Designing a minibinder against vinculin

The target is arthropod vinculin: LKIIYLFIICIEVVPPRPPLPGSNIPPPRPPPPETDDEEEMFMHAPQPNQPIMMAAHGLHQEVRQWSSKDNEIIAAAKKMAILMGKLSGLVRGEGGNKRDLIACAKAIAEASQEVTRLAKELARECTDKRIRTNLLQVCERIPTIGTQLKILSTVKATMLGAQEILPTWEELILYGTEEDQEATDMLVGNAQNLMQSVKETVRAAECASIKIRTASGMKLRWVRRQPWYQY

The starting binder is: KKKKKKKKKKIKKFIFKILKLLLDAYQDHSKKFIKVIKEAKDDGDDDDYEYAYDQGQQFIQFMINVVKLLIRFFKRNQ

Predicted structure:
């Protein structure tokens, strides 16, 4: 079982031989990893019974291809993926207490507001009406979903605290495990919606960044990270 | 017994916190909803109006679902 996990961790493949001499420059050396926390949290494939971690991993996969240097949307989205992964553990009763759960949800909501603010600023500078409209449409829901995350995390934290005071599992059954499961289901759906909306916003923001006004001071740099194992 | 009553008091405080969060979110949503409706009316865009209406209904249903969940939770806890 542990050997299977090591095999799944990551199979990084050295790319095929670079282009032949005289036609291309050899591939550039990969930069050092930008963050150890991001790499460690997402090294393992998420388990199917961890839908919030699966959602966080989905956003991570989208944003890992971009450098966060001079790109505040990517920086905020990477922060959201890490925080959502931490939220997954806190919801499952791992790695913290109920105050940490509420604080984590607040941090996610704040980062989501930053993504929304930047996306709207970019949209105002975008010269293509179709691309501008799409960017506005995908990012407009994010603040509401973030507010819902804070509410649902506080609800879940309340129910986790109540379960801690029940001395027997018979009292736990009577105490409303159905309500706890319903709160968890709502939180899972909300987290999935948030990660998907941010993912779509990142994609729309990249498209919009190609068609901004010449005099615009708004600059998001879209530089691909080159993980040295993927070539 | 005294610890259990003290913990029930803490749970009640968390419920009031949730109700305040819901109230704040409703007030903020109402402001945004009114703004969107005015902009759709000025533009004459029926599709923007239908989208804003749908978003408002989804938010209200979310609030109702949370309130119902809290009521059921408290009934079991009395």
């Amino acid at each position: 079982l542990k050997i299977i996990y090591l095999f799944i961790i990551c199979i990084e493949v050295v790319p095929p031989r670079p282009p032949l001499p005289g036609s291309n420059i050899p591939p550039p050396r990969p930069p050092p990893p930008e963050t150890d926390d991001e790499e460690e949290m997402f090294m393992h494939a998420p388990q199917p019974n961890q839908p919030i971690m699966m959602a966080a991993h989905g956003l991570h996969q989208e944003v890992r291809q971009w450098s966060s240097k001079d790109n505040e949307i990517i920086a905020a989205a990477k922060k959201m993926a890490i925080l959502m992964g931490k939220l997954s553990g806190l919801v499952r009763g791992e790695g913290g207490n109920k105050r940490d759960l509420i604080a984590c949800a607040k941090a996610i909501a704040e980062a989501s507001q930053e993504v929304t603010r930047l996306a709207k600023e970019l949209a105002r500078e975008c010269t293509d009406k179709r691309i501008r409209t799409n960017l506005l449409q995908v990012c407009e829901r994010i603040p509401t979903i973030g507010t819902q995350l804070k509410i649902l995390s506080t609800v879940k934290a309340t129910m986790l605290g109540a379960q801690e005071i029940l001395p027997t599992w018979e009292e736990l059954i009577l105490y409303g495990t159905e309500e706890d499961q319903e709160a968890t289901d709502m939180l899972v759906g909300n987290a999935q919606n948030l990660m998907q909306s941010v993912k779509e916003t990142v994609r729309a923001a990249e498209c919009a960044s190609i068609k901004i006004r010449t005099a615009s001071g708004m600059k998001l740099r879209w530089v691909r990270r080159q993980p040295w194992y993927q070539y | 017994k005294k610890k259990k009553k003290k913990k029930k008091k803490k749970i009640k405080k968390f419920i009031f916190k949730i109700l305040k969060l819901l109230l704040d979110a409703y007030q903020d949503h109402s402001k945004k909803f009114i703004k969107v409706i005015k902009e759709a009316k000025d533009d004459g865009d029926d599709d923007d109006y239908e989208y804003a209406y749908d978003q408002g209904q989804q938010f209200i249903q979310f609030m109702i679902n949370v309130v119902k969940l809290l009521i059921r939770f408290f009934k079991r806890n009395q």

All structures and effects on binding described here come from computation, not experiment.

We begin with R76T. Binder Arg76 forms salt bridges with vinculin's Glu178 and Glu179. Predicted affinity after the swap stands level with that of the starting binder, which we keep. Thr76 rests on target Tyr175, and binder Phe73 picks up Glu179, so new packing may offset the lost bridges.

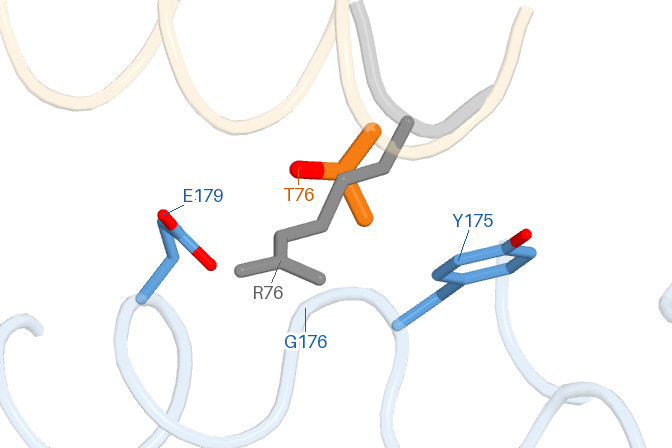
R76T near target Tyr175 and Glu179, with the old side chain gray, the new one orange and target residues blue. The close-ups each come from a single predicted structure, whose polar contacts are dashed; some don't hold up in repeat predictions, and the text doesn't count them.

Next comes I18Q+A25T+R72N. Ile18 packs against vinculin's Thr154 and Val155, Ala25 grazes Thr147 and Ile151, and Arg72 pairs with Glu179 and Glu182. With these swaps, predicted binding goes down. Gln18 only brushes the target, Thr25 adds nothing, and Asn72 has no charge to pair. Lost hydrophobic packing and lost salt bridges could both contribute.

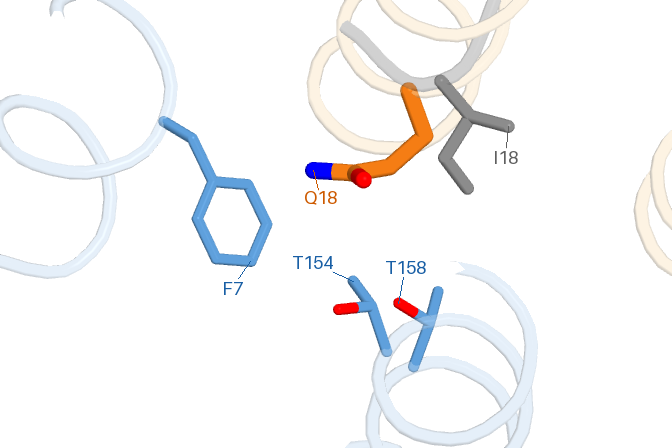
I18Q near target Thr154 and Thr158.

In F14P, the outgoing phenylalanine lies against vinculin's Lys98 and Thr158. This variant is probably the stronger binder, and it becomes the best design so far. Pro14 keeps only Thr158, and the binder shifts, bringing Ile18 onto Thr158 too while losing some salt bridges. Proline usually disrupts helices, so it may help by reseating the first helix, though the contacts do not settle this.

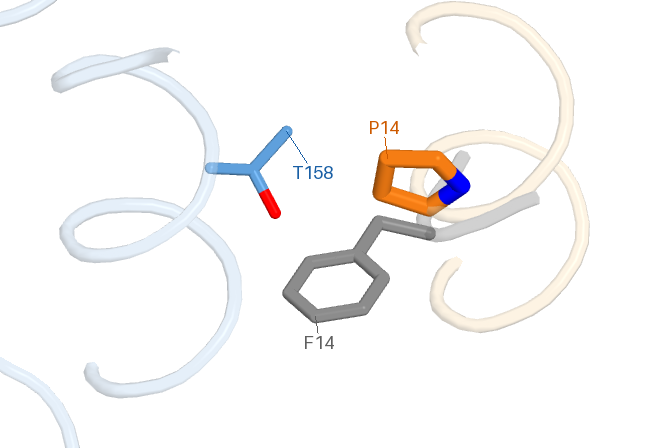
F14P beside target Thr158.

Now we evaluate L19I+L70M. Leu19 has no stable partner, and Leu70 just reaches vinculin's Met159. The result is predicted to bind more loosely than the best design so far. Ile19 stays uninvolved and Met70 gains target Val155, but binder Ile18, Leu21 and Asn65 each lose contact. The shift in pose may cost more than methionine adds.

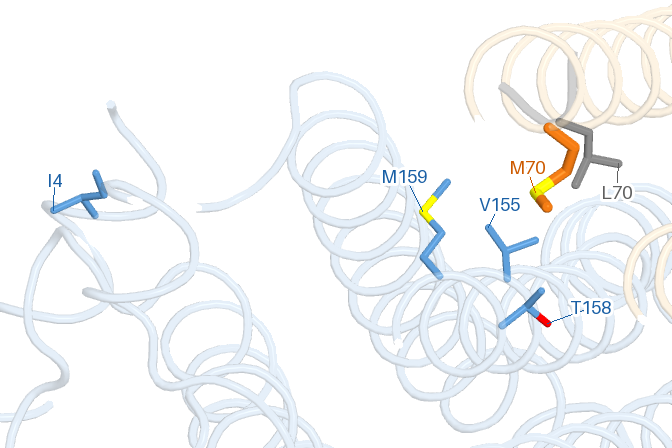
L70M near target Val155 and Met159.

Consider Y51F+D54Q+F62W. Tyr51 touches vinculin's Gln137 and Arg141 and hydrogen-bonds to the Gln137 backbone, Asp54 has no regular partner, and Phe62 sits against Gln148, Ile151, Leu152 and Met186. Modelled affinity stands level with the best design so far, which is retained. Phe51 keeps only Gln137, Gln54 stays free, and Trp62 keeps its partners except Met186. This largely hydrophobic patch appears to accept another large ring.

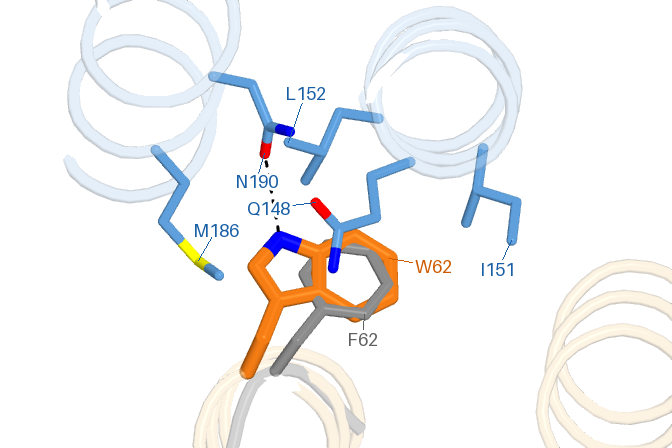
F62W among target Gln148, Ile151, Leu152 and Met186.

Y51R+F62N replaces the same two rings, one at vinculin's Gln137 and Arg141, the other on the Ile151 patch. Computed binding falls. Arg51 hydrogen-bonds to target Gln137 but loses the packing, while Asn62 scarcely reaches Gln148. A small polar amide is probably poor cover for hydrophobic side chains, though either swap could be responsible.

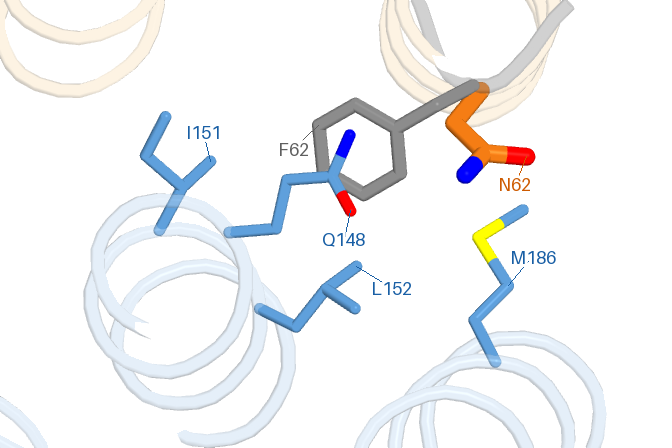
F62N near target Gln148, Ile151, Leu152 and Met186.

K7R changes a lysine that now has no lasting target contact. Versus the best design so far, this variant is probably the weaker binder. Arg7 reaches vinculin's Ile165 and Leu166 and pairs with Glu171, but the pose moves, and binder Leu21, Asn65 and Phe73 lose packing. Contacts gained at the edge seem to be paid for nearer the center.

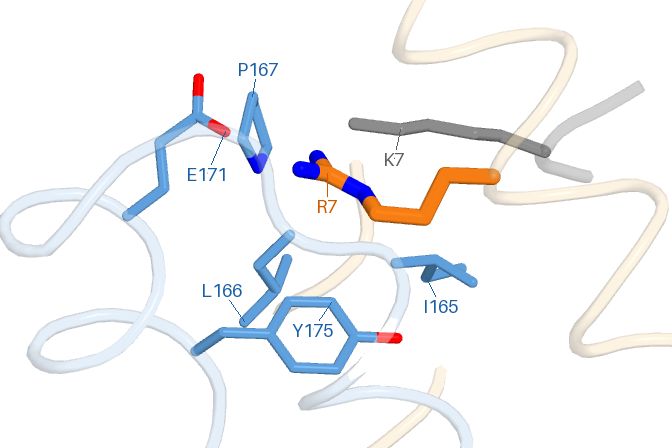
K7R near target Ile165, Leu166 and Glu171.

Take V36L+Y51F+F74Y. Val36 and Phe74 make no consistent target contact, while Tyr51 lies on vinculin's Gln137 and Arg141. The resulting binder is predicted to be tighter, and all three swaps carry forward. Leu36 grazes target Glu140, Tyr74 remains uninvolved, and Phe51 gives up its hydrogen bond but spans Gln137, Glu140 and Arg141. A ring can lie along the carbon stems of such polar residues, which may help. Yet Y51F also appeared in a design with no gain, so it cannot take sole credit.

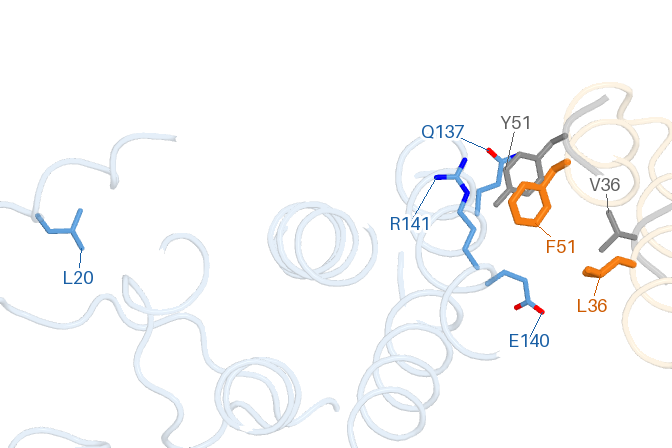
Y51F and V36L near target Gln137, Glu140 and Arg141.

We turn to I18Y+Q55E+F73Y. Ile18 covers vinculin's Thr154, Val155 and Thr158, Gln55 skims Glu140 and Arg141, and Phe73 rests on Thr158 and Met159. Predicted affinity stands far below that of the best design so far. Both tyrosines add hydrogen bonds and Glu55 pairs with target Arg141, but binder Pro14 leaves Thr158, and binder Lys35 nears the like charge of target Lys120. Burying polar groups means stripping away their water, a cost the new bonds may not repay.

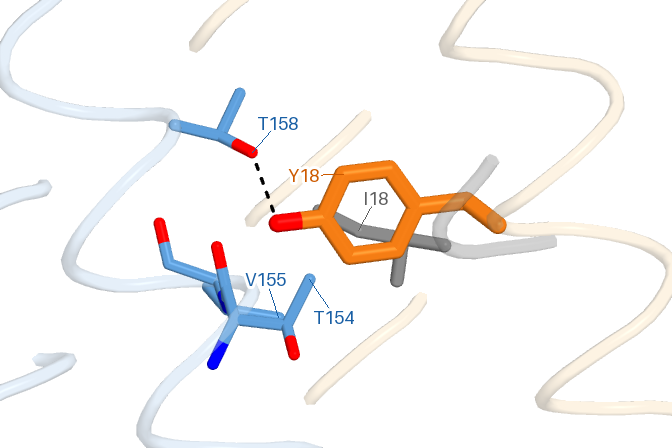
I18Y against target Thr154, Val155 and Thr158.

P14F+F51Y+Q58N restores two starting residues. Pro14 touches vinculin's Thr158, Phe51 spans Gln137, Glu140 and Arg141, and Gln58 has no fixed partner. Expected binding drops. Phe14 still meets Thr158 and Asn58 stays free, while Tyr51 regains its hydrogen bond but packs only on Gln137. The drop fits the earlier gain from proline, although narrower packing at 51 may contribute.

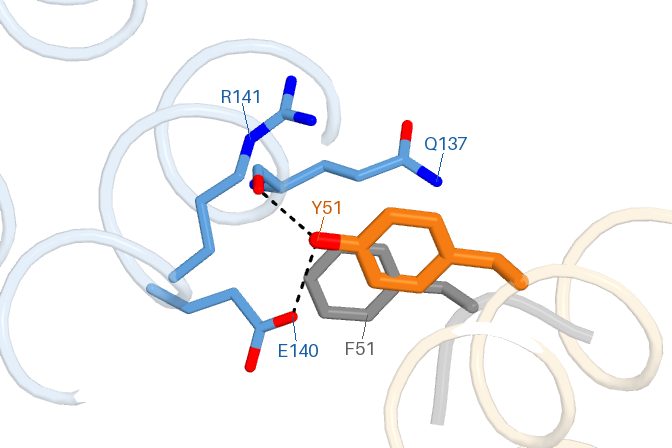
F51Y near target Gln137, Glu140 and Arg141.

K10E reverses the charge of a lysine that does not reliably touch vinculin. The variant is probably as good a binder as the best design so far, and we keep the lysine. Glu10 finds no partner either, which likely explains the indifference.

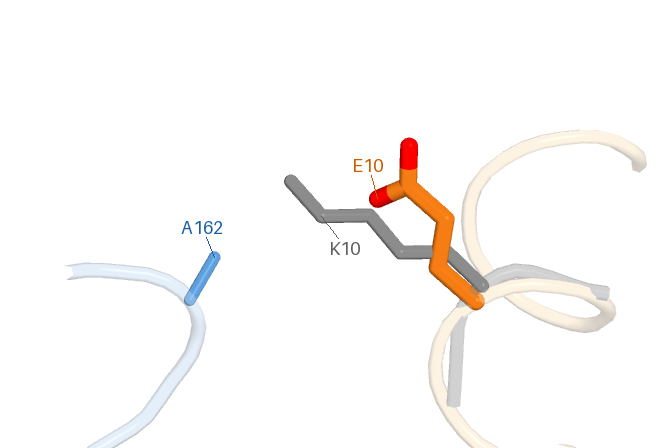
K10E near target Ala162.

K10E+K17E repeats that swap and also replaces Lys17, which leans on vinculin's Thr154. The result is predicted to bind about as tightly as the best design so far, and neither swap is kept. Both glutamates stay clear of the target, suggesting that the Lys17 contact is dispensable.

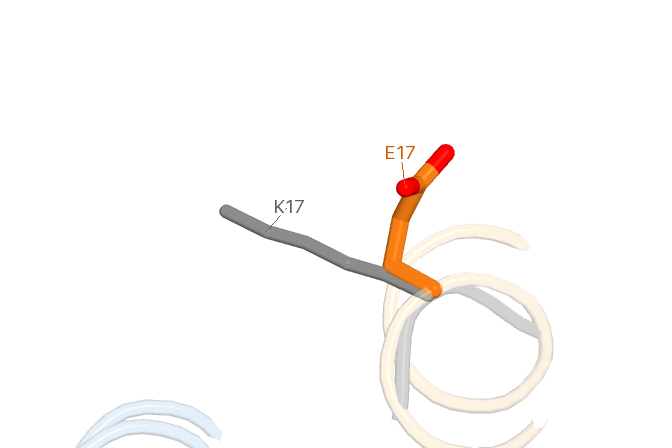
K17E, with no target residue close enough to draw.

In Q55W+F62A+R76H, the old Gln55 skims vinculin's Glu140 and Arg141, Phe62 covers Gln148, Ile151 and Leu152, and Arg76 pairs with Glu178 and Glu179. Modelled affinity stands below that of the best design so far. Trp55 packs on target Arg141 and His76 trades salt bridges for a hydrogen bond to Glu179, while Ala62 hardly reaches Gln148. Since losing Arg76 was tolerated earlier, the uncovered hydrophobic patch is the likelier cause.

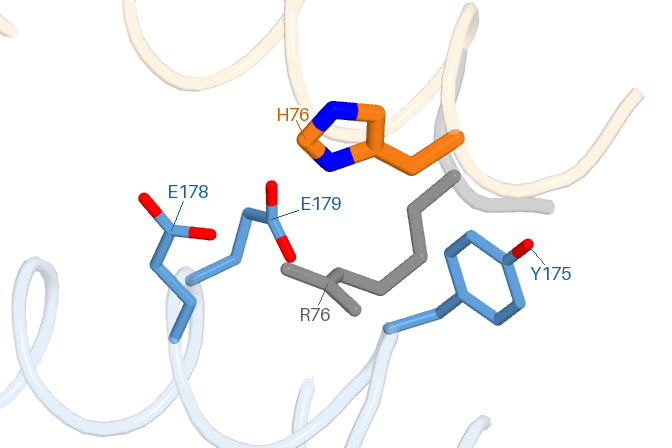
R76H near target Tyr175, Glu178 and Glu179.

D47S alters an aspartate that only brushes vinculin's Gln137. Computed binding stays flat, and the aspartate remains. Ser47 makes the same glancing contact, so this position probably contributes little here.

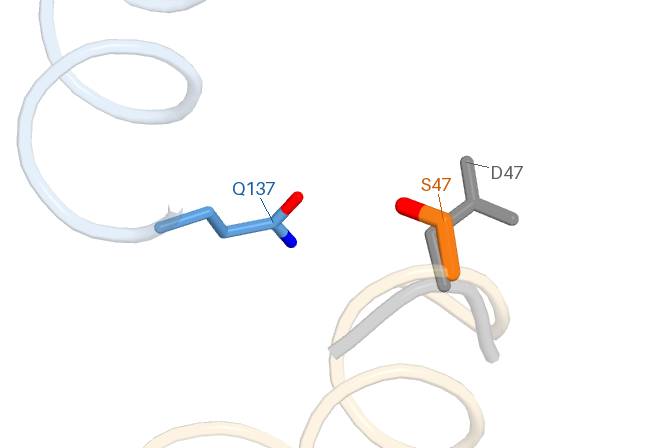
D47S beside target Gln137.

P14T+F62T replaces the proline on vinculin's Thr158 and the ring on Gln148, Ile151 and Leu152. Versus the best design so far, this variant is probably a much weaker binder. Thr14 keeps Thr158, but Thr62 holds only Gln148, and binder Leu69 and Phe73 lose contacts as the pose shifts. Every design with a small residue at 62 has fared worse, which points to a need for bulk, though losing proline may add to the damage.

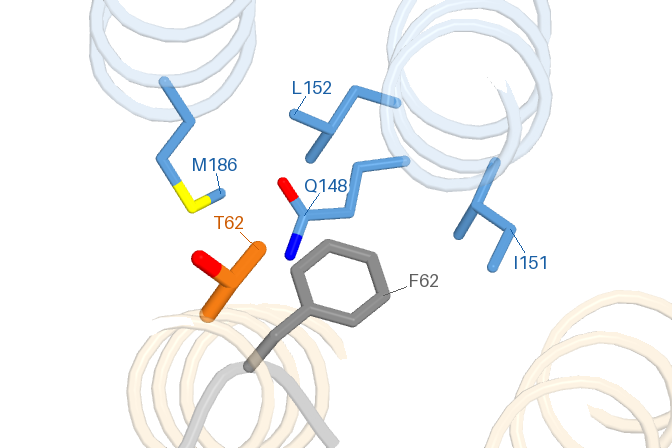
F62T near target Gln148, Ile151, Leu152 and Met186.

Now consider K32R+A52Y. Lys32 just reaches vinculin's Pro143, and Ala52 has no stable contact. The resulting binder is predicted to be tighter, and both swaps are kept. Arg32 forms a salt bridge with target Glu140, hydrogen-bonds to its backbone and to Thr144, and packs on Pro143. Tyr52 lies on Gln137 and Glu140, the latter now touched by binder Leu36 instead of Phe51. Arginine's branched tip can serve several partners at once and tyrosine offers more surface than alanine, so both plausibly help.

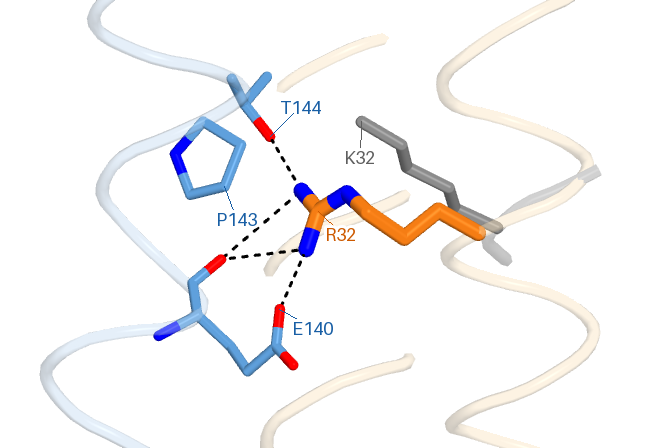
K32R among target Glu140, Pro143 and Thr144.

This is the best design overall, predicted to bind far better than the start, and it carries F14P, K32R, V36L, Y51F, A52Y and F74Y: KKKKKKKKKKIKKPIFKILKLLLDAYQDHSKRFIKLIKEAKDDGDDDDYEFYYDQGQQFIQFMINVVKLLIRFYKRNQ

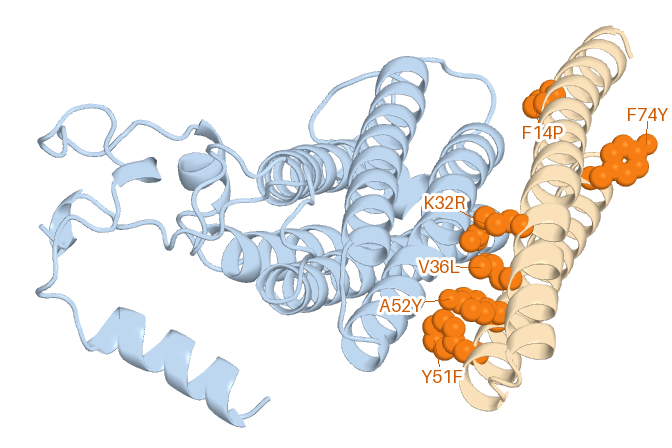
The final complex, with vinculin pale blue, the binder pale orange and the side chains changed from the start as orange spheres.

The predictions favor a binder that covers vinculin's surface from Ile151 to Met159 with nonpolar side chains: Ile18, Leu22, Leu69, Phe73 and a large ring at 62. Proline at binder position 14 is the only swap predicted to help on its own. Around target Gln137 to Thr144, they favor rings at binder positions 51 and 52 and arginine at 32, though these arrived in combinations. Binder Arg72 and Arg76 complement the acidic Glu178, Glu179 and Glu182, but Arg76 appears replaceable, as do Lys10, Lys17 and Asp47.

The predictions argue against small residues at binder position 62, polar groups in the packing around 18 and 73, and arginine at 7. Above all, they favor preserving the central packing over adding hydrogen bonds or salt bridges that disturb it.